Scientist: The target is a pseudouridine synthase RsuA/RluA-like domain-containing protein from Prymnesiophyceae.

Target sequence: MLSLAALPCIACCLASPLRVVHETSGLLFLYKPPGLAFHSSPSSPGLLASVRAMQSSGGFPHAGRLYAVHRLDRVTSGLLMLAKTPAAARDVASLLRARRVHKYYVALTSRRPAKKRGVVRGDMQRSRRGQWRLLRTAENPATTRFFSTPVDSGGRALRALVLRPISGRTHQLRVAMKAVGAALLGDEMYDAAERARMEERTYLHAGALRLPGAAVSWE

Starting binder: DDDRRDDDEEEEEEDDEEEEFFDRILKILKKLVGKAKKRGGKPNKKSVKKAFKKLRKLMKEFFEFMEED

Computed backbone of the complex, before any changes:
Amino acid sequence: MLSLAALPCIACCLASPLRVVHETSGLLFLYKPPGLAFHSSPSSPGLLASVRAMQSSGGFPHAGRLYAVHRLDRVTSGLLMLAKTPAAARDVASLLRARRVHKYYVALTSRRPAKKRGVVRGDMQRSRRGQWRLLRTAENPATTRFFSTPVDSGGRALRALVLRPISGRTHQLRVAMKAVGAALLGDEMYDAAERARMEERTYLHAGALRLPGAAVSWE
Amino acid sequence: DDDRRDDDEEEEEEDDEEEEFFDRILKILKKLVGKAKKRGGKPNKKSVKKAFKKLRKLMKEFFEFMEED
Repeated sequence: MLSLAALPCIACCLASPLRVVHETSGLLFLYKPPGLAFHSSPSSPGLLASVRAMQSSGGFPHAGRLYAVHRLDRVTSGLLMLAKTPAAARDVASLLRARRVHKYYVALTSRRPAKKRGVVRGDMQRSRRGQWRLLRTAENPATTRFFSTPVDSGGRALRALVLRPISGRTHQLRVAMKAVGAALLGDEMYDAAERARMEERTYLHAGALRLPGAAVSWE
Repeated sequence: DDDRRDDDEEEEEEDDEEEEFFDRILKILKKLVGKAKKRGGKPNKKSVKKAFKKLRKLMKEFFEFMEED
């Protein structure tokens, strides 16, 4: 039986700007702030453009090409991996497909879920306005495991969430929590937009990754 | 060969690393909770401590659940 201690863990605290939080021979681990999209828009550079700008200014530990191996939603903060080589990218992609990368998120909701903990599982289907929804079918299901507990945050009755997605679908965690009646705090897309706009952000953070150490040893 | 002490130390070390992992996750969550506080609201350290103690217990009791595919 493998314990959590047998897998290297990279954890990422909340921070203000995009920055490198950890480095190995083949990988860079970044803190992505909330609100930073993966792709550039006419009004705002995306993640990769921001990294290239940091490389040009000399404030980045790796000067060469970097390879995206996964994404976080625009609204999600936290830990994001980039590979330094095509070989490292292939190795990490293989681990992700094999579900050998364990991902842990923390989140908040102001709502009461239908269940305090458990599994949310189902196929996901694109809906309107960029949204996704959870289906009752499970031909190729998204699977999310979670725990929750009430917490008082400075006079606010909230619930704290620890989330572990087993798959990596677009908006998976946001949709999963909406499906159990507990849309994430500040999520303008999946909660009541008027209520969500009162918040400074969507409270979802990619807090930690665990990878097999031997499986990501780089050339 | 008499490596049973080493095995015990490895098992104890794994338990310590597991608890440290949970602590890292919960420290991050504590910061997130703090950022959601109403302006001028008073921190409720007792409620936060109680919630995190419960989450730690749940994570430990259901470790296999969290690690299953």

Colleague: Every structure and binding effect here is a computed prediction, not a measurement.

Scientist: The first trial makes Gly34Pro, Ala51Arg and Phe63Ser in the binder. Gly34 grazes target Ser153, Ala51 rests on target Val151, and Phe63 has no steady partner. Would binding strengthen?

Colleague: No, it is predicted to weaken. Pro34 reaches target Ser153, Leu158 and Tyr203, and Arg51 forms a salt bridge with target Asp152. But the binder shifts and loses contacts with target Val151, which may outweigh those gains.

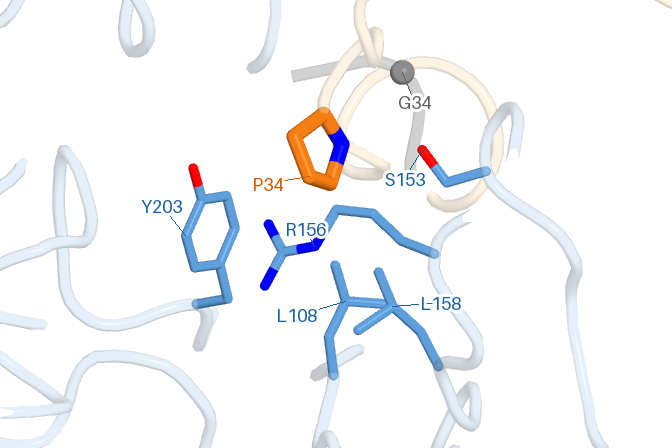
Gly34Pro near target Ser153, Leu158 and Tyr203, with the old side chain gray, the new orange and the target blue. These views use one predicted model apiece and draw its polar contacts as dashes; the text goes by what most predictions agree on, which may be fewer bonds.

Scientist: Lys38 lies against target Arg156, Phe62 against target Phe147, and Glu67 is free. Does Lys38Leu with Phe62Leu and Glu67Arg outperform the starting design?

Colleague: No, they are predicted to perform alike, so the starting design stays. In a shifted pose, Leu38 meets target Val151 and Arg67 hydrogen-bonds to target Ala215's backbone, while Leu62 loses contact. Gains and losses may cancel.

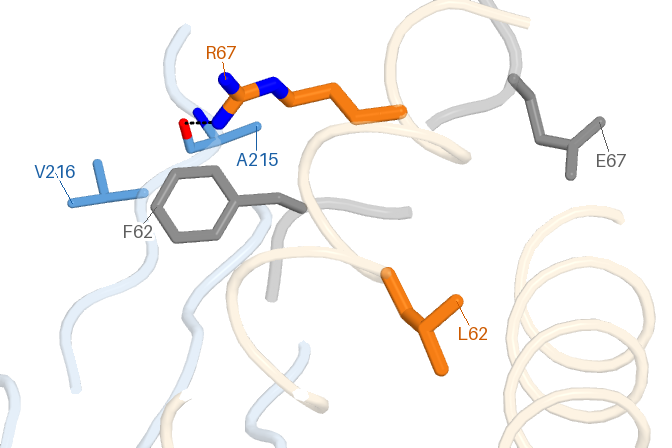
Glu67Arg and Phe62Leu with target Ala215 and Val216, the old binder overlaid on the new pose.

Scientist: Leu32 nestles among target Leu14, Val106, Ala107, Leu108 and Tyr203, and Lys38 touches target Arg156. Are Leu32Phe and Lys38Met worth making?

Colleague: Probably not; predicted binding falls sharply. The binder docks differently, with Phe32 unengaged and Met38 against target Ser153, Leu158 and Tyr203. The ring may be too bulky for leucine's pocket, though neither change is isolated.

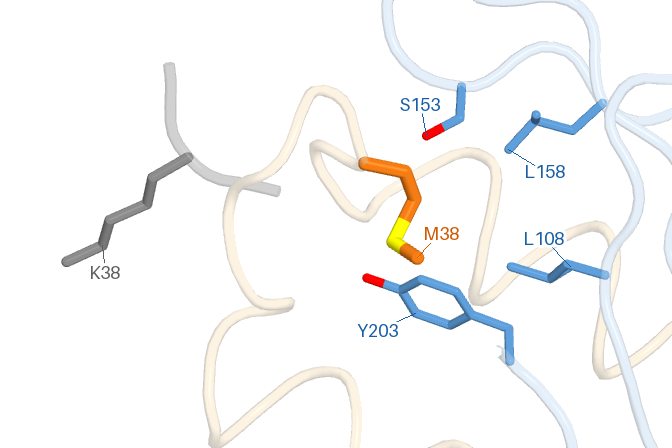
Lys38Met near target Ser153, Leu158 and Tyr203, the old binder overlaid on the new pose.

Scientist: Ser47 hydrogen-bonds to target Asp152's backbone, while Ala51 and Leu58 touch target Val151 and Phe147. Are Ser47Trp, Ala51Met and Leu58Asp likely to hurt?

Colleague: Yes, badly, by prediction. No reliable docking emerges. Putting a charge against an aromatic ring could be costly, as could the added bulk.

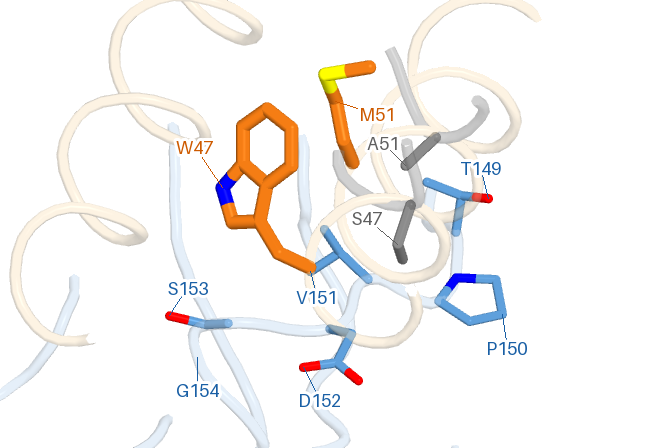
Ser47Trp and Ala51Met near target Val151 and Asp152, the variant overlaid on the earlier pose.

Scientist: Leu29 sits on target Val106 and Ala160. Would Leu29Trp tighten binding?

Colleague: No, the prediction is weaker binding. Tryptophan keeps both partners, but the binder moves, suggesting that the larger ring fits only by displacing its helix.

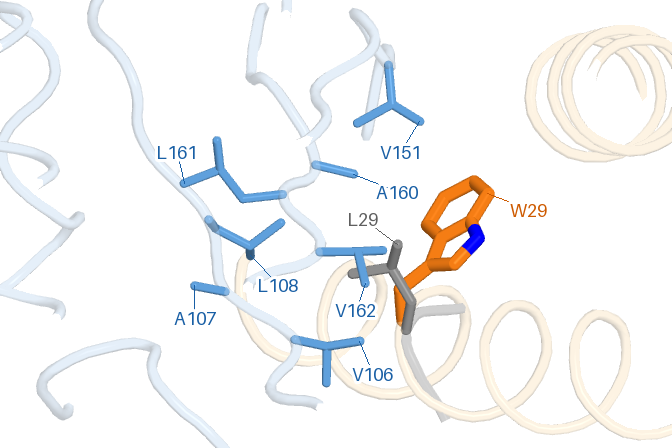
Leu29Trp beside target Val106 and Ala160.

Scientist: Glu17 has no steady partner, while Ala36 touches target Tyr203 and makes a backbone hydrogen bond with target Arg156. Does Glu17Ser with Ala36Arg beat the working design?

Colleague: No, it is predicted to underperform. Neither new residue holds a contact, and binder Val33 loses target Val151. A long, positive side chain may be unwelcome beside target Arg156.

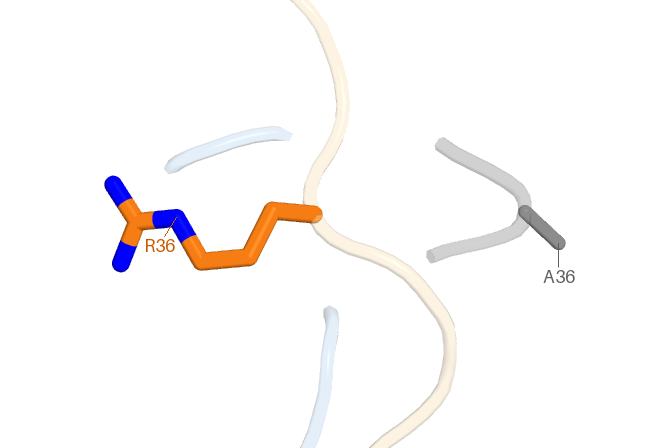
Ala36Arg, the old binder overlaid on the new pose, with no target residue close enough to draw.

Scientist: Leu55, in the second helix, leans on target Thr149. Is Leu55Pro worth it?

Colleague: Probably not; a large drop is predicted, with no dependable pose. Proline lacks the backbone hydrogen a helix needs, so it likely distorts this one.

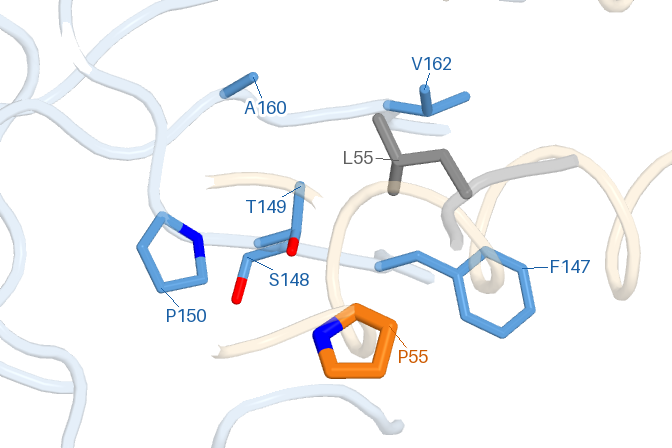
Leu55Pro near target Phe147 and Thr149, the variant overlaid on the earlier pose.

Scientist: Ser47 has that hydrogen bond to target Asp152. Would Ser47Thr hurt?

Colleague: Yes, predicted binding suffers greatly, and the binder finds no convincing placement. Threonine keeps a hydroxyl but branches next to the backbone, which may suit this helical position poorly.

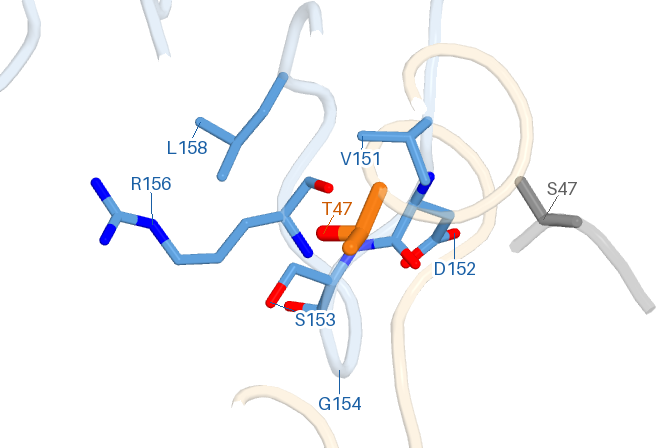
Ser47Thr near target Asp152 and Ser153, the variant overlaid on the earlier pose.

Scientist: Glu20 makes no lasting target contact. Would Glu20Arg strengthen binding?

Colleague: Yes, a gain is predicted, and this becomes the working design. Arg20 has no partner either, but the pose shifts: binder Glu61 forms a salt bridge with target Arg117, and binder Phe62 reaches target Tyr104. The effect seems indirect, and the contacts don't reveal its cause.

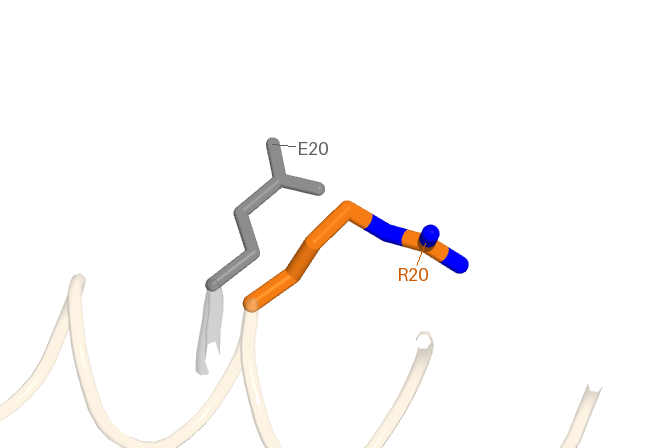
Glu20Arg, with no target residue close enough to draw.

Scientist: Val33 touches target Val151 and Ser153. Phe65 contacts target Gly118, Val119 and Arg145, and Met66 now lies among target Tyr104, Val162, Arg164 and their neighbours. Do Val33Thr, Phe65Trp and Met66Glu together outperform the working design?

Colleague: No, they underperform in the prediction. Thr33 keeps valine's contacts, but Trp65 disengages and Glu66 only brushes target His102 and Arg210. A charge in methionine's largely nonpolar seat is a plausible cause.

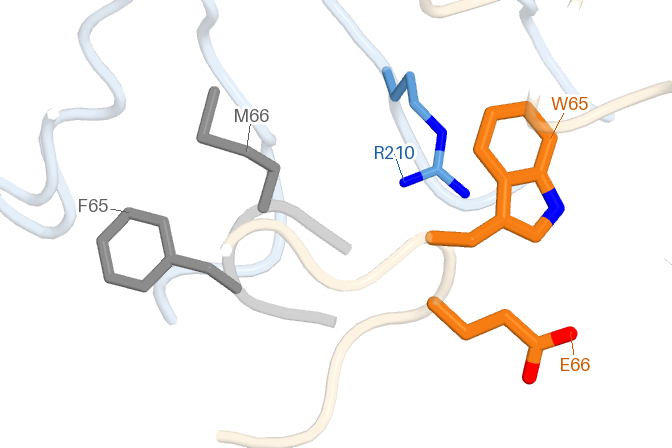
Met66Glu and Phe65Trp with target Arg210, the old binder overlaid on the new pose.

Scientist: Leu29 rests on target Val106 and Ala160, Ala51 on target Val151, and Phe63 skims target Arg210. Worth trying Leu29Trp, Ala51Tyr and Phe63Glu?

Colleague: Probably not; predicted binding drops steeply, leaving no trustworthy pose. Trp29 was already unfavorable alone, and tyrosine may add crowding.

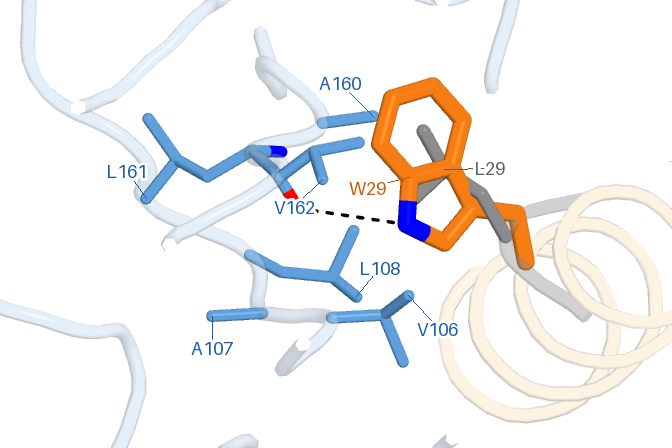
Leu29Trp near target Val106, Ala160 and Val162.

Scientist: Lys35 makes a backbone hydrogen bond with target Tyr203, and Phe65 contacts target Gly118, Val119 and Arg145. Are Lys35Arg and Phe65Trp likely to hurt?

Colleague: No, they are predicted to help, and both join the working design. Arg35 keeps the bond, touches target Cys13 and forms a salt bridge with target Glu200. Trp65 keeps phenylalanine's partners and also lies against target Arg145. Either could contribute, so tryptophan alone probably doesn't explain its earlier loss of contact.

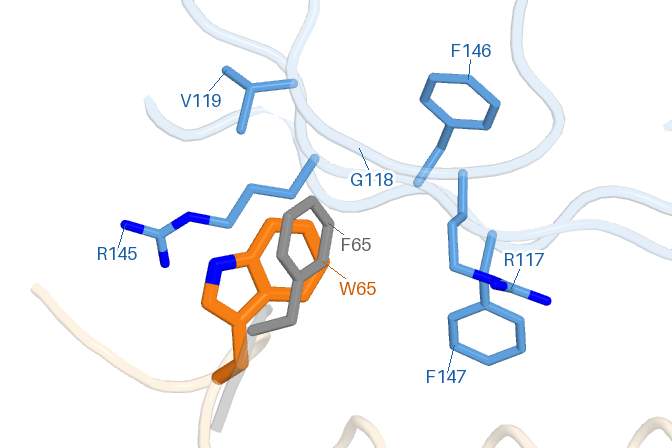
Phe65Trp beside target Gly118, Val119 and Arg145.

Scientist: Lys38 touches target Arg156, and Met66 is surrounded by target Tyr104, Phe146, Phe147, Val162 and others. Would Lys38Arg with Met66Glu bind more strongly?

Colleague: No, weaker binding is expected. Arg38 sits close to target Arg156's like charge. Glu66 again leaves methionine's seat, and binder Trp65 loses target Gly118, suggesting that methionine anchors this end of the helix.

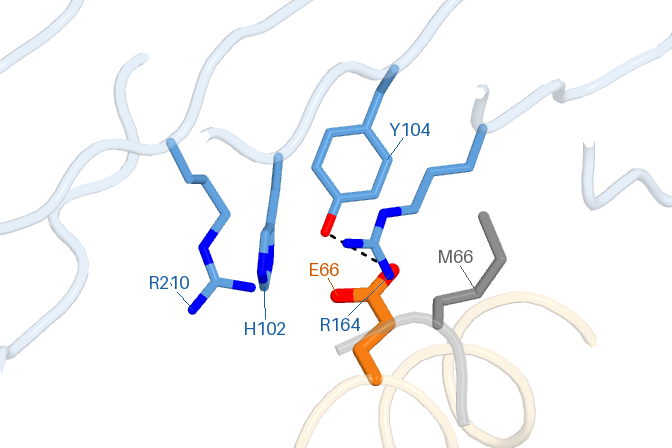
Met66Glu near target His102, Tyr104 and Arg164, the old binder overlaid on the new pose.

Scientist: Phe21 lies on target Tyr104, Ala208 and Arg210, Ile25 lightly touches target Val106 and its neighbours, and Arg35 pairs with target Glu200. Do Phe21Tyr, Ile25Val and Arg35Trp beat the working design?

Colleague: No, they are predicted to fall far short. Tyr21 loses target Arg210, and Val25 remains loose. Trp35 touches target Leu14, Arg201 and Tyr203, but only hydrogen-bonds to target Glu200. The lost charge pairing may matter, though all three changes are suspects.

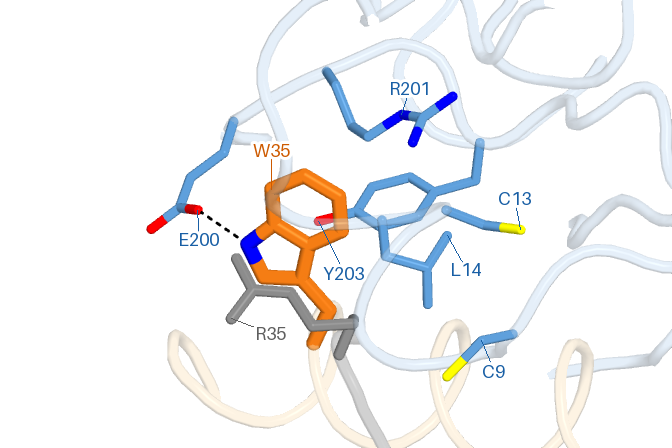
Arg35Trp near target Leu14, Glu200 and Tyr203.

Scientist: Arg24, Ile25 and Ser47 only graze the target, at Ala5, around Val106 and at Asp152 respectively. Are Arg24Ala, Ile25Leu and Ser47Gln worthwhile?

Colleague: Probably, yes. Predicted binding improves, and all three carry forward. Ala24 meets target Pro8, and Leu25 settles onto target Val106 and Gly207, perhaps because its branch lies farther from the backbone. Gln47 still just grazes target Asp152, so serine itself seems dispensable here.

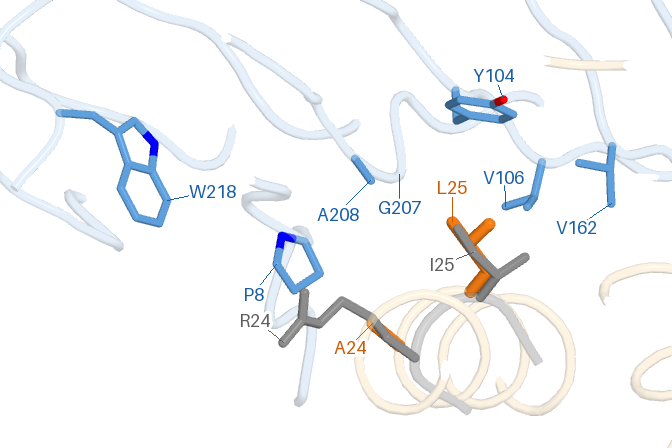
Arg24Ala and Ile25Leu near target Pro8, Val106 and Gly207.

Scientist: Leu25 has those contacts, while Lys42 and Lys54 brush target Gly154 and Thr149. Would Leu25Ala, Lys42His and Lys54Arg hurt?

Colleague: Yes, a loss is predicted. Arg54 hydrogen-bonds to target Thr149, but His42 is unengaged, Ala25 hardly reaches target Val106, and the pose shifts. Alanine probably leaves a gap that leucine filled.

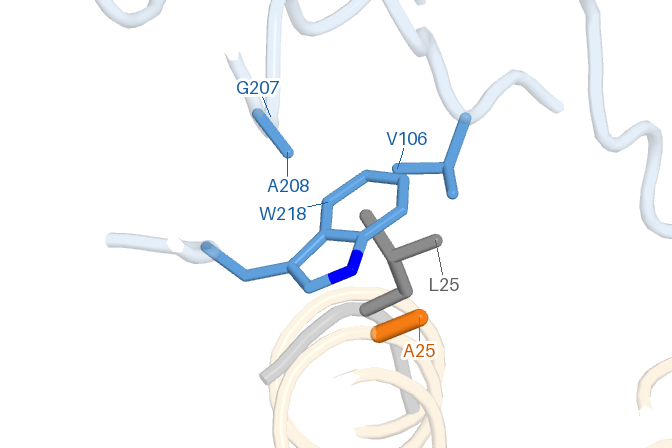
Leu25Ala near target Val106 and Gly207.

Scientist: Lys31 lies along target Ala11, Cys12 and Leu14, Trp65 covers target Arg117 to Val119 and Arg145, and Met66 fills its seat. Would Lys31Met, Trp65Gln and Met66Trp strengthen binding?

Colleague: No, predicted binding is much weaker. Met31 and Gln65 make only glancing contacts, and Trp66 keeps just target Arg145 and Arg164. Glutamine lacks the broad ring, and rigid tryptophan probably cannot follow methionine into its seat.

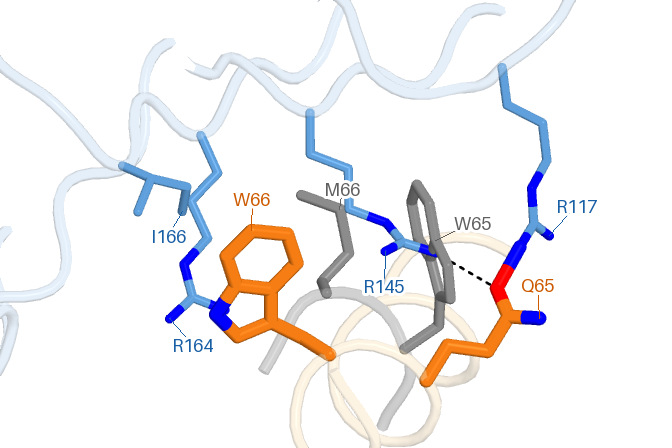
Met66Trp and Trp65Gln near target Arg145 and Arg164, the old binder overlaid on the new pose.

Scientist: Which design comes out best, and what does this target want?

Colleague: The best carries Glu20Arg, Arg24Ala, Ile25Leu, Lys35Arg, Ser47Gln and Phe65Trp. It is predicted to bind far better than the start, with a confidently modelled interface.

Final binder: DDDRRDDDEEEEEEDDEEERFFDALLKILKKLVGRAKKRGGKPNKKQVKKAFKKLRKLMKEFFEWMEED

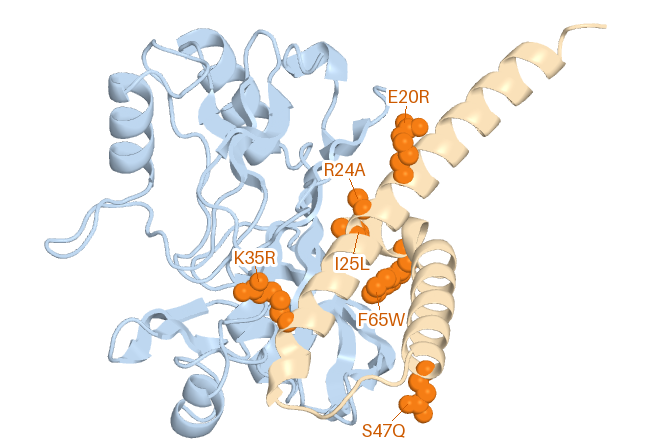
The final complex, with the target pale blue, the binder pale orange and changed side chains as orange spheres.

Colleague: The predictions favor two helices laying nonpolar side chains across the target's strands. On the binder's first helix, that means Phe21 against target Tyr104, leucines at 25, 29 and 32 around target Val106 and Leu108, and small alanines at 24 and 36, with Arg35 pairing with target Glu200.

On the second helix, they favor Ala51 by target Val151, Leu55, Leu58 and Phe62 along target Thr149 and Phe147, a broad aromatic at 65, and flexible Met66 between target Tyr104 and Val162. The binder's acidic end, Glu67 to Asp69, pairs with target Arg210, Arg145 and Arg164.

They disfavor tryptophan at 29, proline at 55 and threonine at 47. Less certainly, since these came alongside other changes, they argue against bulk at 32, 36 and 51, shrinking 25, and acidic residues at 58 or 66.